A minibinder against a lipocalin family protein from Niabella beijingensis: edits at the interface

The target is a lipocalin family protein from the bacterium Niabella beijingensis. Lipocalins are typically small beta-barrel proteins, and many of them carry small, greasy molecules.

Target sequence: MNIYNNTMMIKKSLLSLSLVFIFFGCKKEADVADLLIGKWNYSARSYLVGVDKREQKEATDCTKKSFMELAAGGTFHRESYGDEVPNTGCQLSISDLKSYQYDAASKRLILTGGKSKENYKVISISKSKLVLQKLDEDGTLPPGELEYTYIR

The site combines several kinds of surface. Strand residues Arg45, Tyr47 and Lys57 offer positive charge and an aromatic ring. Nearby lie Ser80 to Asp83, Ser93 and Ile94. Loops supply a greasier patch around Leu135, Pro142, Pro143 and Leu146, with charged Lys134, Asp136 and Glu145 close by. A further strip runs from Leu48 to Asp52.

The binder is a 93-residue minibinder that meets this site mostly with its strands. Strand 2, from Phe16 to Glu21, lies along the middle, while His30, Ser37 and Met39 face the proline loop and Thr64 and Ile65 face the Leu48 to Val51 strip.

Starting binder sequence: MKVEGKLSDGSIMKLFDVEPEDGGYEFLIHFIKDGRSFMFFVLITKDGSVKDAYAVYSDKDKNTIIRVPTSEFTDEELQLAINVAEKAFEKLQ

Structures and changes in affinity alike were computed, not measured, and whether any of these designs really binds is unknown. Each step below was compared with the baseline, meaning the best design up to that point.

The first step was Glu19Gln, on strand 2. Glu19 of the binder packed against the target's Arg45 and formed a salt bridge with it. The edit was expected to enhance affinity by a large margin, and it became the baseline. Gln19 kept the packing on Arg45 and hydrogen-bonded to Arg45, Tyr47 and Tyr148. A likely reason is that a neutral, polar side chain suits a pocket holding two tyrosines as well as an arginine. Elsewhere, the backbone of Gly23 paired with that of the target's Asp83, and Phe41 came to rest on Tyr47.

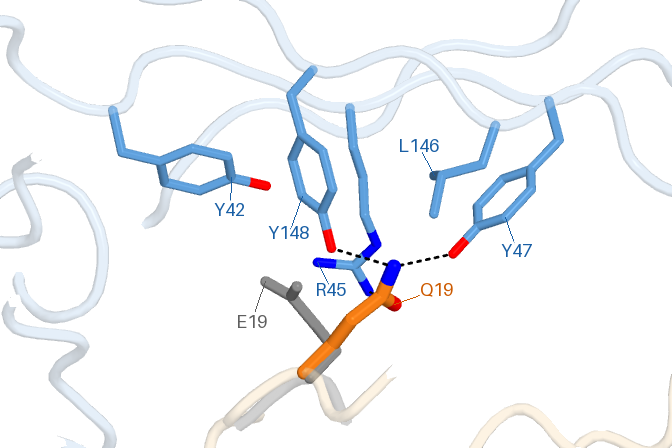
Glu19Gln, with the old side chain in gray, the new one in orange and target residues Arg45, Tyr47, Leu146 and Tyr148 among those in blue. In every panel, a dashed line is a polar contact in that particular model; the text follows the consensus of the predictions, so the two can differ.

Next came a pair of edits, Leu28Val on strand 3 and Ser37Asn on strand 4. Leu28 made only slight contact with Tyr47 and Leu146 of the target, while Ser37 sat against Pro143. Together they were expected to reduce affinity greatly, so the baseline stood. The model gave no dependable placement for the changed binder, so its new contacts cannot be read, and the loss cannot be assigned to either edit.

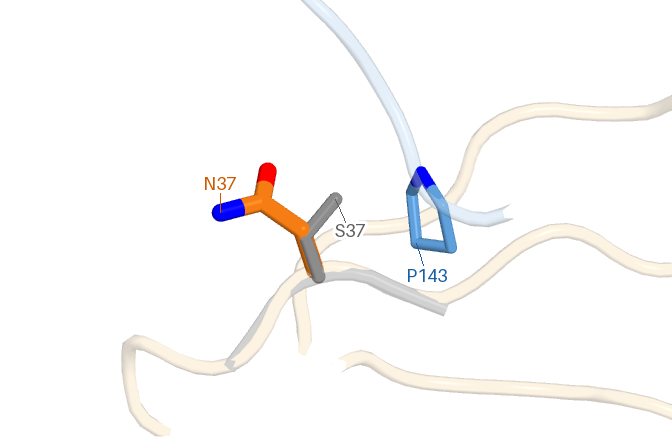
Ser37Asn, laid onto the earlier design's pose, with target residue Pro143.

The following step joined Pro20Ala on strand 2 with Ala55Val on strand 5. Pro20 lay against the target's Ser80, Tyr81, Ser93 and Ile94; Ala55 had no steady contact with the target. Affinity was expected to be enhanced, and both edits were carried forward. Ala20 touched only Ser80, and Val55 still had no steady contact. The gain may owe something to the neighbouring Asp22, whose side chain now hydrogen-bonded to Thr60 and to the backbone of Asp83. Contacts from Asp17 to Leu146 and from Asn63 to Asp52 were lost, and the two edits were not tested apart.

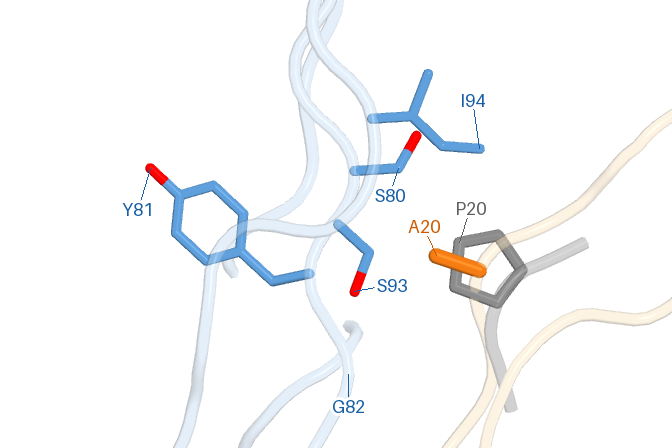
Pro20Ala, with target residues Ser80, Tyr81, Gly82, Ser93 and Ile94.

Asp22Ser then tested that loop residue directly. In the baseline, Asp22 packed on the target's Thr60 and Asp83 and made the two hydrogen bonds just described. Replacing it was expected to reduce affinity by a wide margin, and the edit was dropped. Ser22 hydrogen-bonded to Asp83 but no longer reached Thr60, probably because serine is shorter. Gln19 also lost its packing on Tyr148, and Ile65 its contacts with Pro143 and Gly144.

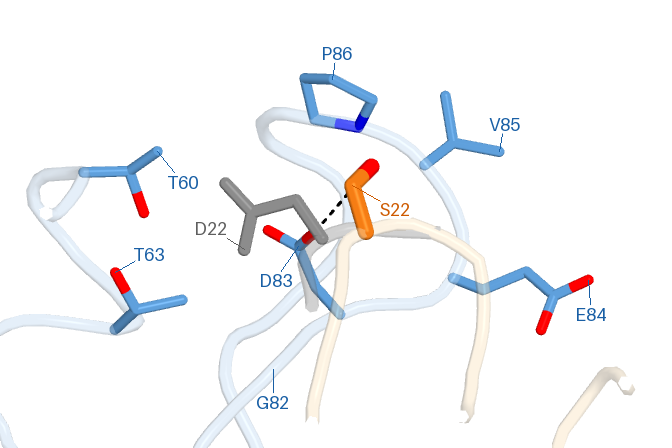
Asp22Ser, with target residues Thr60, Thr63, Gly82, Asp83 and Glu84 among those drawn.

Val18Ile, on strand 2, enlarged a side chain that packed on the target's Ile94. It was expected to leave affinity about the same, and the baseline did not change. Ile18 still packed on Ile94, although Gln19 lost its packing on Tyr148. Both side chains are greasy and branched, which probably explains why the swap mattered so little.

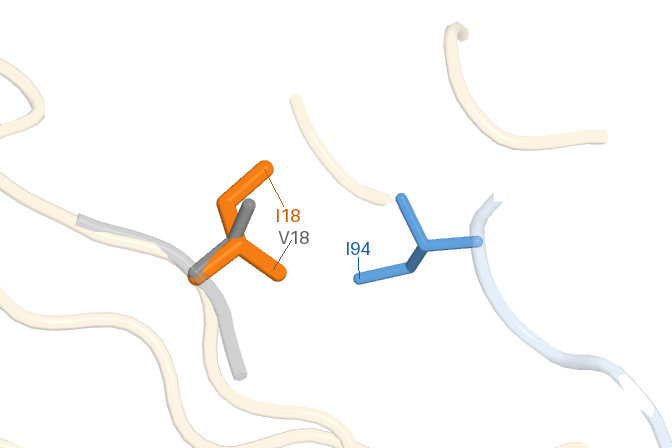
Val18Ile, with target residue Ile94.

Three edits came together in the next step: Asp22Val in the loop, His30Leu on strand 3 and Thr45Tyr on strand 4. Asp22 had its contacts with Thr60 and Asp83, His30 hydrogen-bonded to Asp136 and packed on Pro142, and Thr45 had no steady contact. The set was expected to reduce affinity strongly and was not kept. Val22 packed on Asp83 and Val85, Leu30 on Pro142 and Pro143, and Tyr45 only grazed Val85. Both greasy replacements gave up the hydrogen bonds of the polar residues before them, a plausible cost that a new salt bridge from Lys14 to Asp136 did not offset. The share of each edit is unknown.

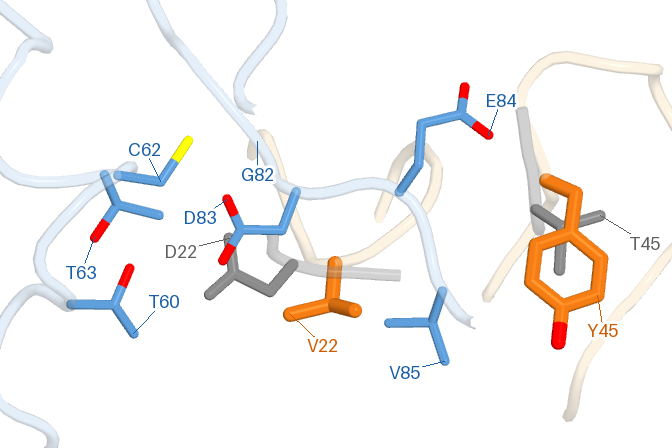
Asp22Val and Thr45Tyr, with target residues Thr60, Cys62, Asp83, Glu84 and Val85 among those drawn.

Phe16Lys changed the aromatic residue at the start of strand 2. Phe16 packed on the target's Lys134, Leu135, Asp136, Pro142 and Leu146. The edit was expected to reduce affinity severely, and Phe16 stayed. No trustworthy pose came back, so the contacts of Lys16 are unknown. The likely problem is a positive charge taking the place of a greasy ring, close to the target's own Lys134.

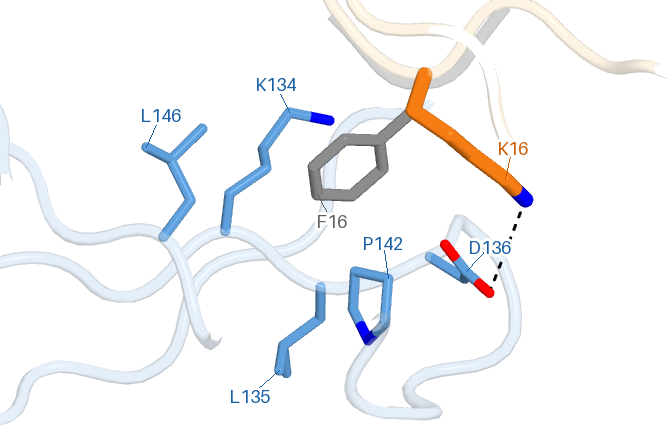
Phe16Lys, with target residues Lys134, Leu135, Asp136, Pro142 and Leu146.

Ala20Glu and Asn63Trp were then tried as a pair. Ala20 packed on Ser80, and Asn63, on strand 6, hydrogen-bonded to Glu145 of the target. The pair was expected to reduce affinity heavily and was set aside. Its predicted placement was too uncertain to interpret. Both edits put a much larger side chain into the interface, but which of them did the harm is open.

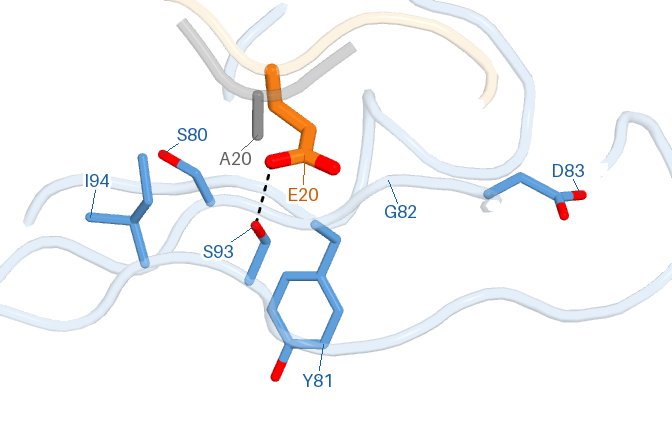
Ala20Glu, with target residues Ser80, Tyr81, Asp83, Ser93 and Ile94 among those drawn.

Another pair followed, Ile32Val on strand 3 and Ser37Thr on strand 4. Ile32 had no steady contact with the target, and Ser37 packed on Pro143. Affinity was expected to be reduced, though less drastically than in the step before, and the baseline held. Thr37 still packed on Pro143 and Val32 touched nothing steadily, while His30 lost its packing on Pro142. That is a thin explanation, and the edits were not separated.

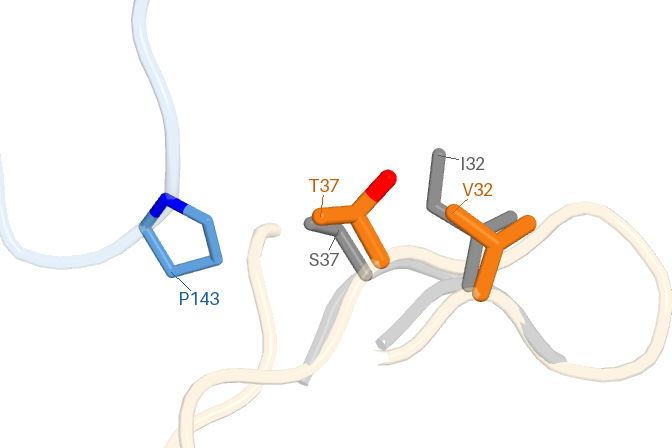
Ser37Thr and Ile32Val, with target residue Pro143.

Ala20Thr returned to position 20 as a single edit, with Ala20 again packed on Ser80. It was expected to reduce affinity by a large amount, and alanine was retained. Thr20 actually touched more of the target, packing on Ser80, Tyr81 and Ser93, so the contacts do not explain the drop. Perhaps the added bulk or polarity is poorly tolerated here.

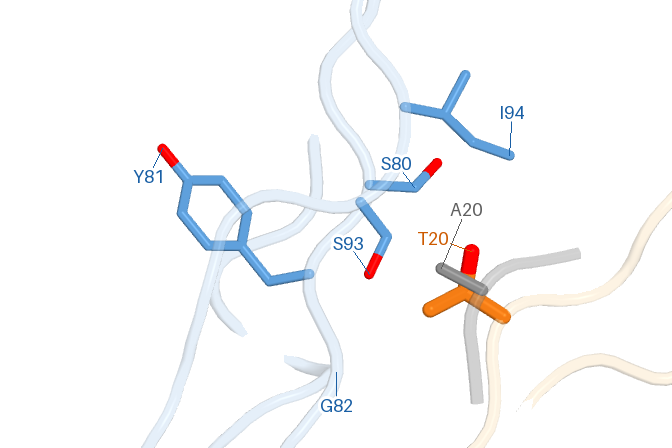
Ala20Thr, with target residues Ser80, Tyr81, Gly82, Ser93 and Ile94.

Thr64Ile, on strand 6, replaced a residue that packed on the target's Val49 and Gly50. Little change in affinity was expected, and Thr64 remained. Ile64 packed on Val51 instead, and a salt bridge between Lys2 and the target's Glu137 disappeared. This spot seems to accept either side chain, presumably because both can pack against the strip.

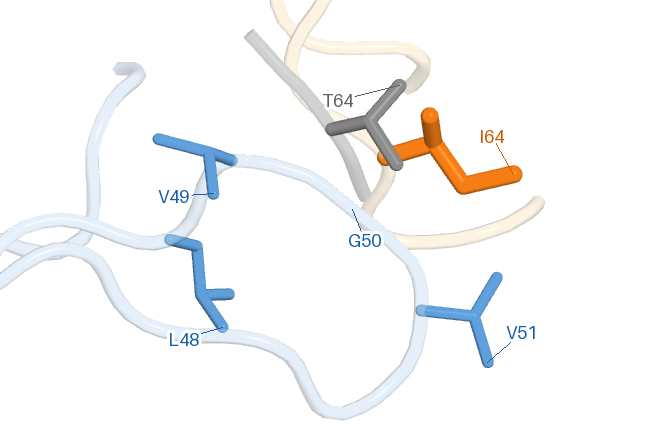
Thr64Ile, with target residues Leu48, Val49, Gly50 and Val51.

Met39Ala shortened a strand 4 side chain that packed on Pro142 and Pro143. The edit was expected to reduce affinity, and methionine was kept. Ala39 reached only Pro143, so lost greasy contact is the likely cause. Small gains appeared elsewhere, including a hydrogen bond from Asn63 to Asp52, but Lys2 lost its salt bridge with Glu137 and Ile65 its contact with Pro143.

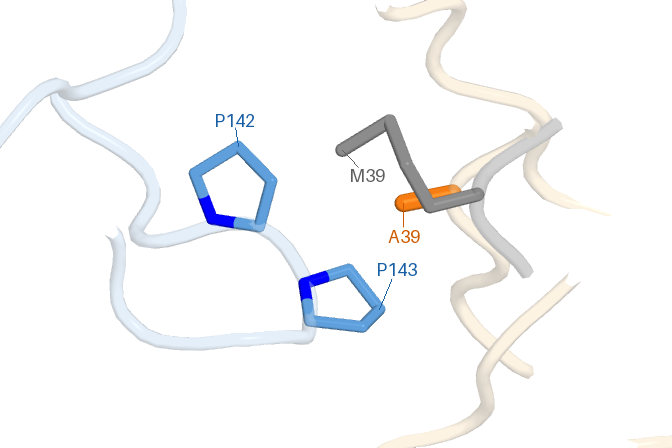
Met39Ala, with target residues Pro142 and Pro143.

The next step combined Glu21Asp on strand 2, Glu26Asp on strand 3 and Ser58Glu on strand 5. Glu21 formed salt bridges with Arg45 and Lys57 of the target, Glu26 formed one with Arg45, and Ser58 packed on Pro143. Together they were expected to enhance affinity, and all three entered the baseline. Asp21 and Asp26 preserved every one of those salt bridges. Glu58 packed on Pro143 and Glu145, although it placed its negative charge near that of Glu145. Asp17 also gained packing on Leu146 and Tyr148. The contacts do not show which edit helped.

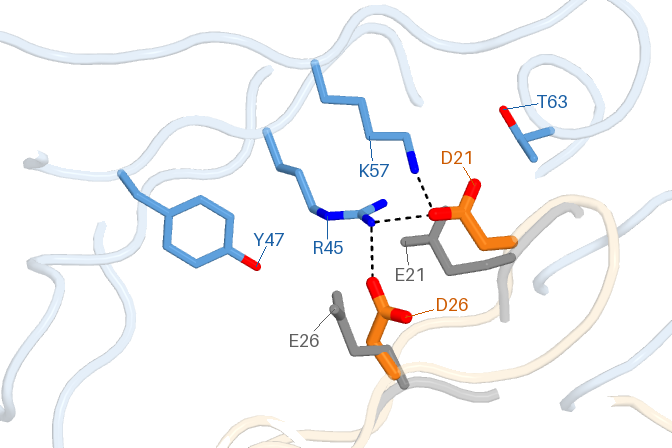
Glu21Asp and Glu26Asp, with target residues Arg45, Tyr47, Lys57 and Thr63.

Lys62Trp, Asn63Pro and Ile65Ala were tried together at and beside strand 6. Lys62 made slight contact with Val51, and Asn63 brushed several residues, among them Asp52 and Glu145. Ile65 packed on Leu48 and Val49. The trio was expected to reduce affinity greatly and was rejected. No reliable pose emerged. Cutting Ile65 down to alanine would remove greasy surface, and proline can disturb a strand, but neither effect was isolated.

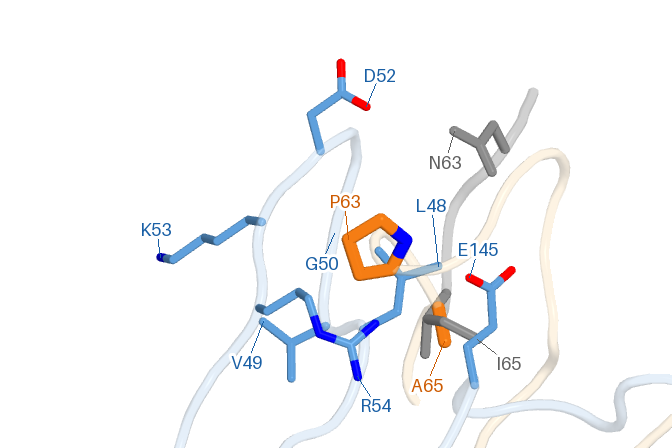
Asn63Pro and Ile65Ala, laid onto the earlier design's pose, with target residues Leu48, Val49, Gly50, Asp52 and Glu145 among those drawn.

Lys2Arg, Phe38Asn and Asn63Gln made up another set. All three original residues had only light contact with the target: Lys2 with Lys115 and Glu137, Phe38 with Pro143, and Asn63 with the same group as before. The set was expected to reduce affinity sharply, leaving the baseline in place. Again the model did not settle on a clear placement, and such light contacts do not account for so large a loss.

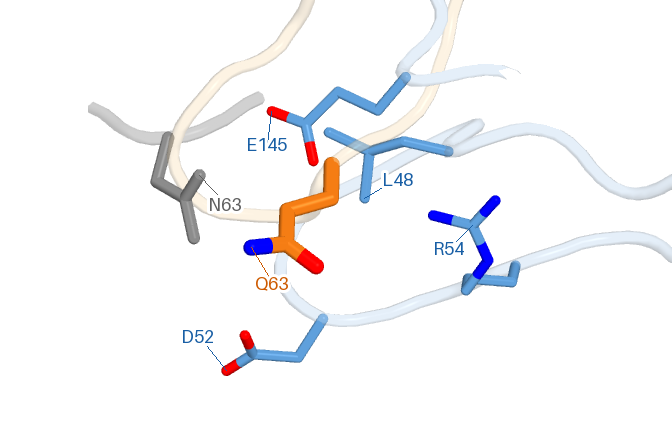
Asn63Gln, laid onto the earlier design's pose, with target residues Leu48, Asp52, Arg54 and Glu145.

Leu92Ser changed a helix residue near the end of the binder that packed on the target's Ile94. It was expected to reduce affinity substantially, and leucine stayed. Ser92 had no steady contact with the target, and Asp17 lost its packing on Tyr148. A small polar side chain is likely a poor substitute for leucine beside a greasy isoleucine.

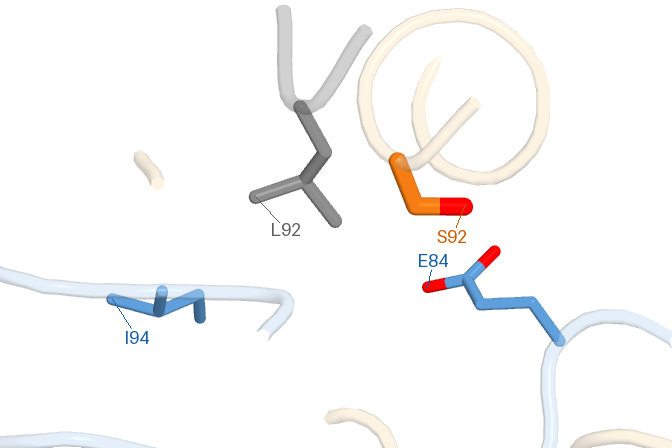
Leu92Ser, with target residues Glu84 and Ile94.

Asp21Ser removed the negative charge that formed salt bridges with Arg45 and Lys57. It was expected to reduce affinity markedly, and Asp21 was retained. Ser21 only skimmed Thr63, Gly82 and Asp83, and losing both charge pairs is the likely reason. Asp17 also lost contact with Leu146, and Ala20 with Ile94.

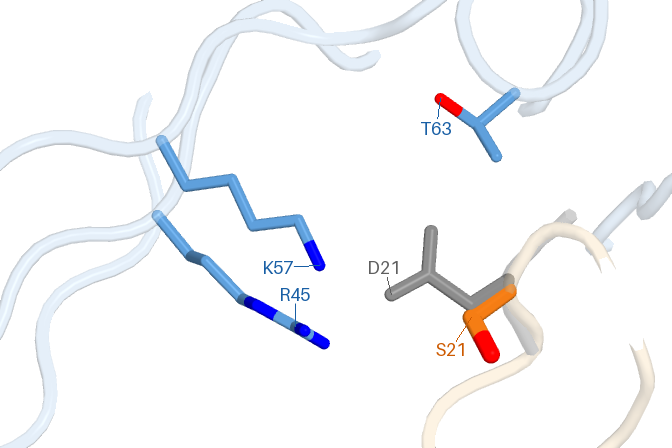
Asp21Ser, with target residues Arg45, Lys57 and Thr63.

The best design overall was therefore the one carrying Glu19Gln, Pro20Ala, Ala55Val, Glu21Asp, Glu26Asp and Ser58Glu, and its affinity was predicted to be far above that of the start.

Final binder sequence: MKVEGKLSDGSIMKLFDVQADDGGYDFLIHFIKDGRSFMFFVLITKDGSVKDAYVVYEDKDKNTIIRVPTSEFTDEELQLAINVAEKAFEKLQ

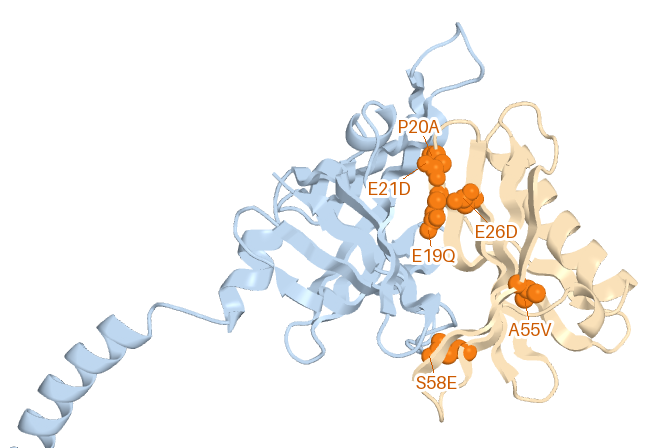
The whole final complex, with the target in pale blue, the binder in pale orange and the side chains that differ from the start as orange spheres.

Taken together, the predictions favor a binder that matches each part of this site in kind. Strand 2 carries much of the interface. Position 16 wants a greasy aromatic for the Leu135, Pro142 and Leu146 patch, not a positive charge. Position 18 accepts valine or isoleucine against Ile94, and position 92 wants leucine there rather than serine. Position 19 favors neutral glutamine among Arg45, Tyr47 and Tyr148. Position 20 is best kept as alanine, since threonine alone was costly. Position 21 needs an acid for Arg45 and Lys57; aspartate and glutamate both make those salt bridges. Position 22 wants aspartate, which reaches Thr60 and Asp83, and serine is a poor stand-in. At the proline loop, position 39 needs the length of methionine, and position 64 tolerates threonine or isoleucine. Other advice is less certain, because the edits came in groups: keep His30, Ser37, Asn63 and Ile65, and treat the benefit of Glu58, close to the target's Glu145, as unproven.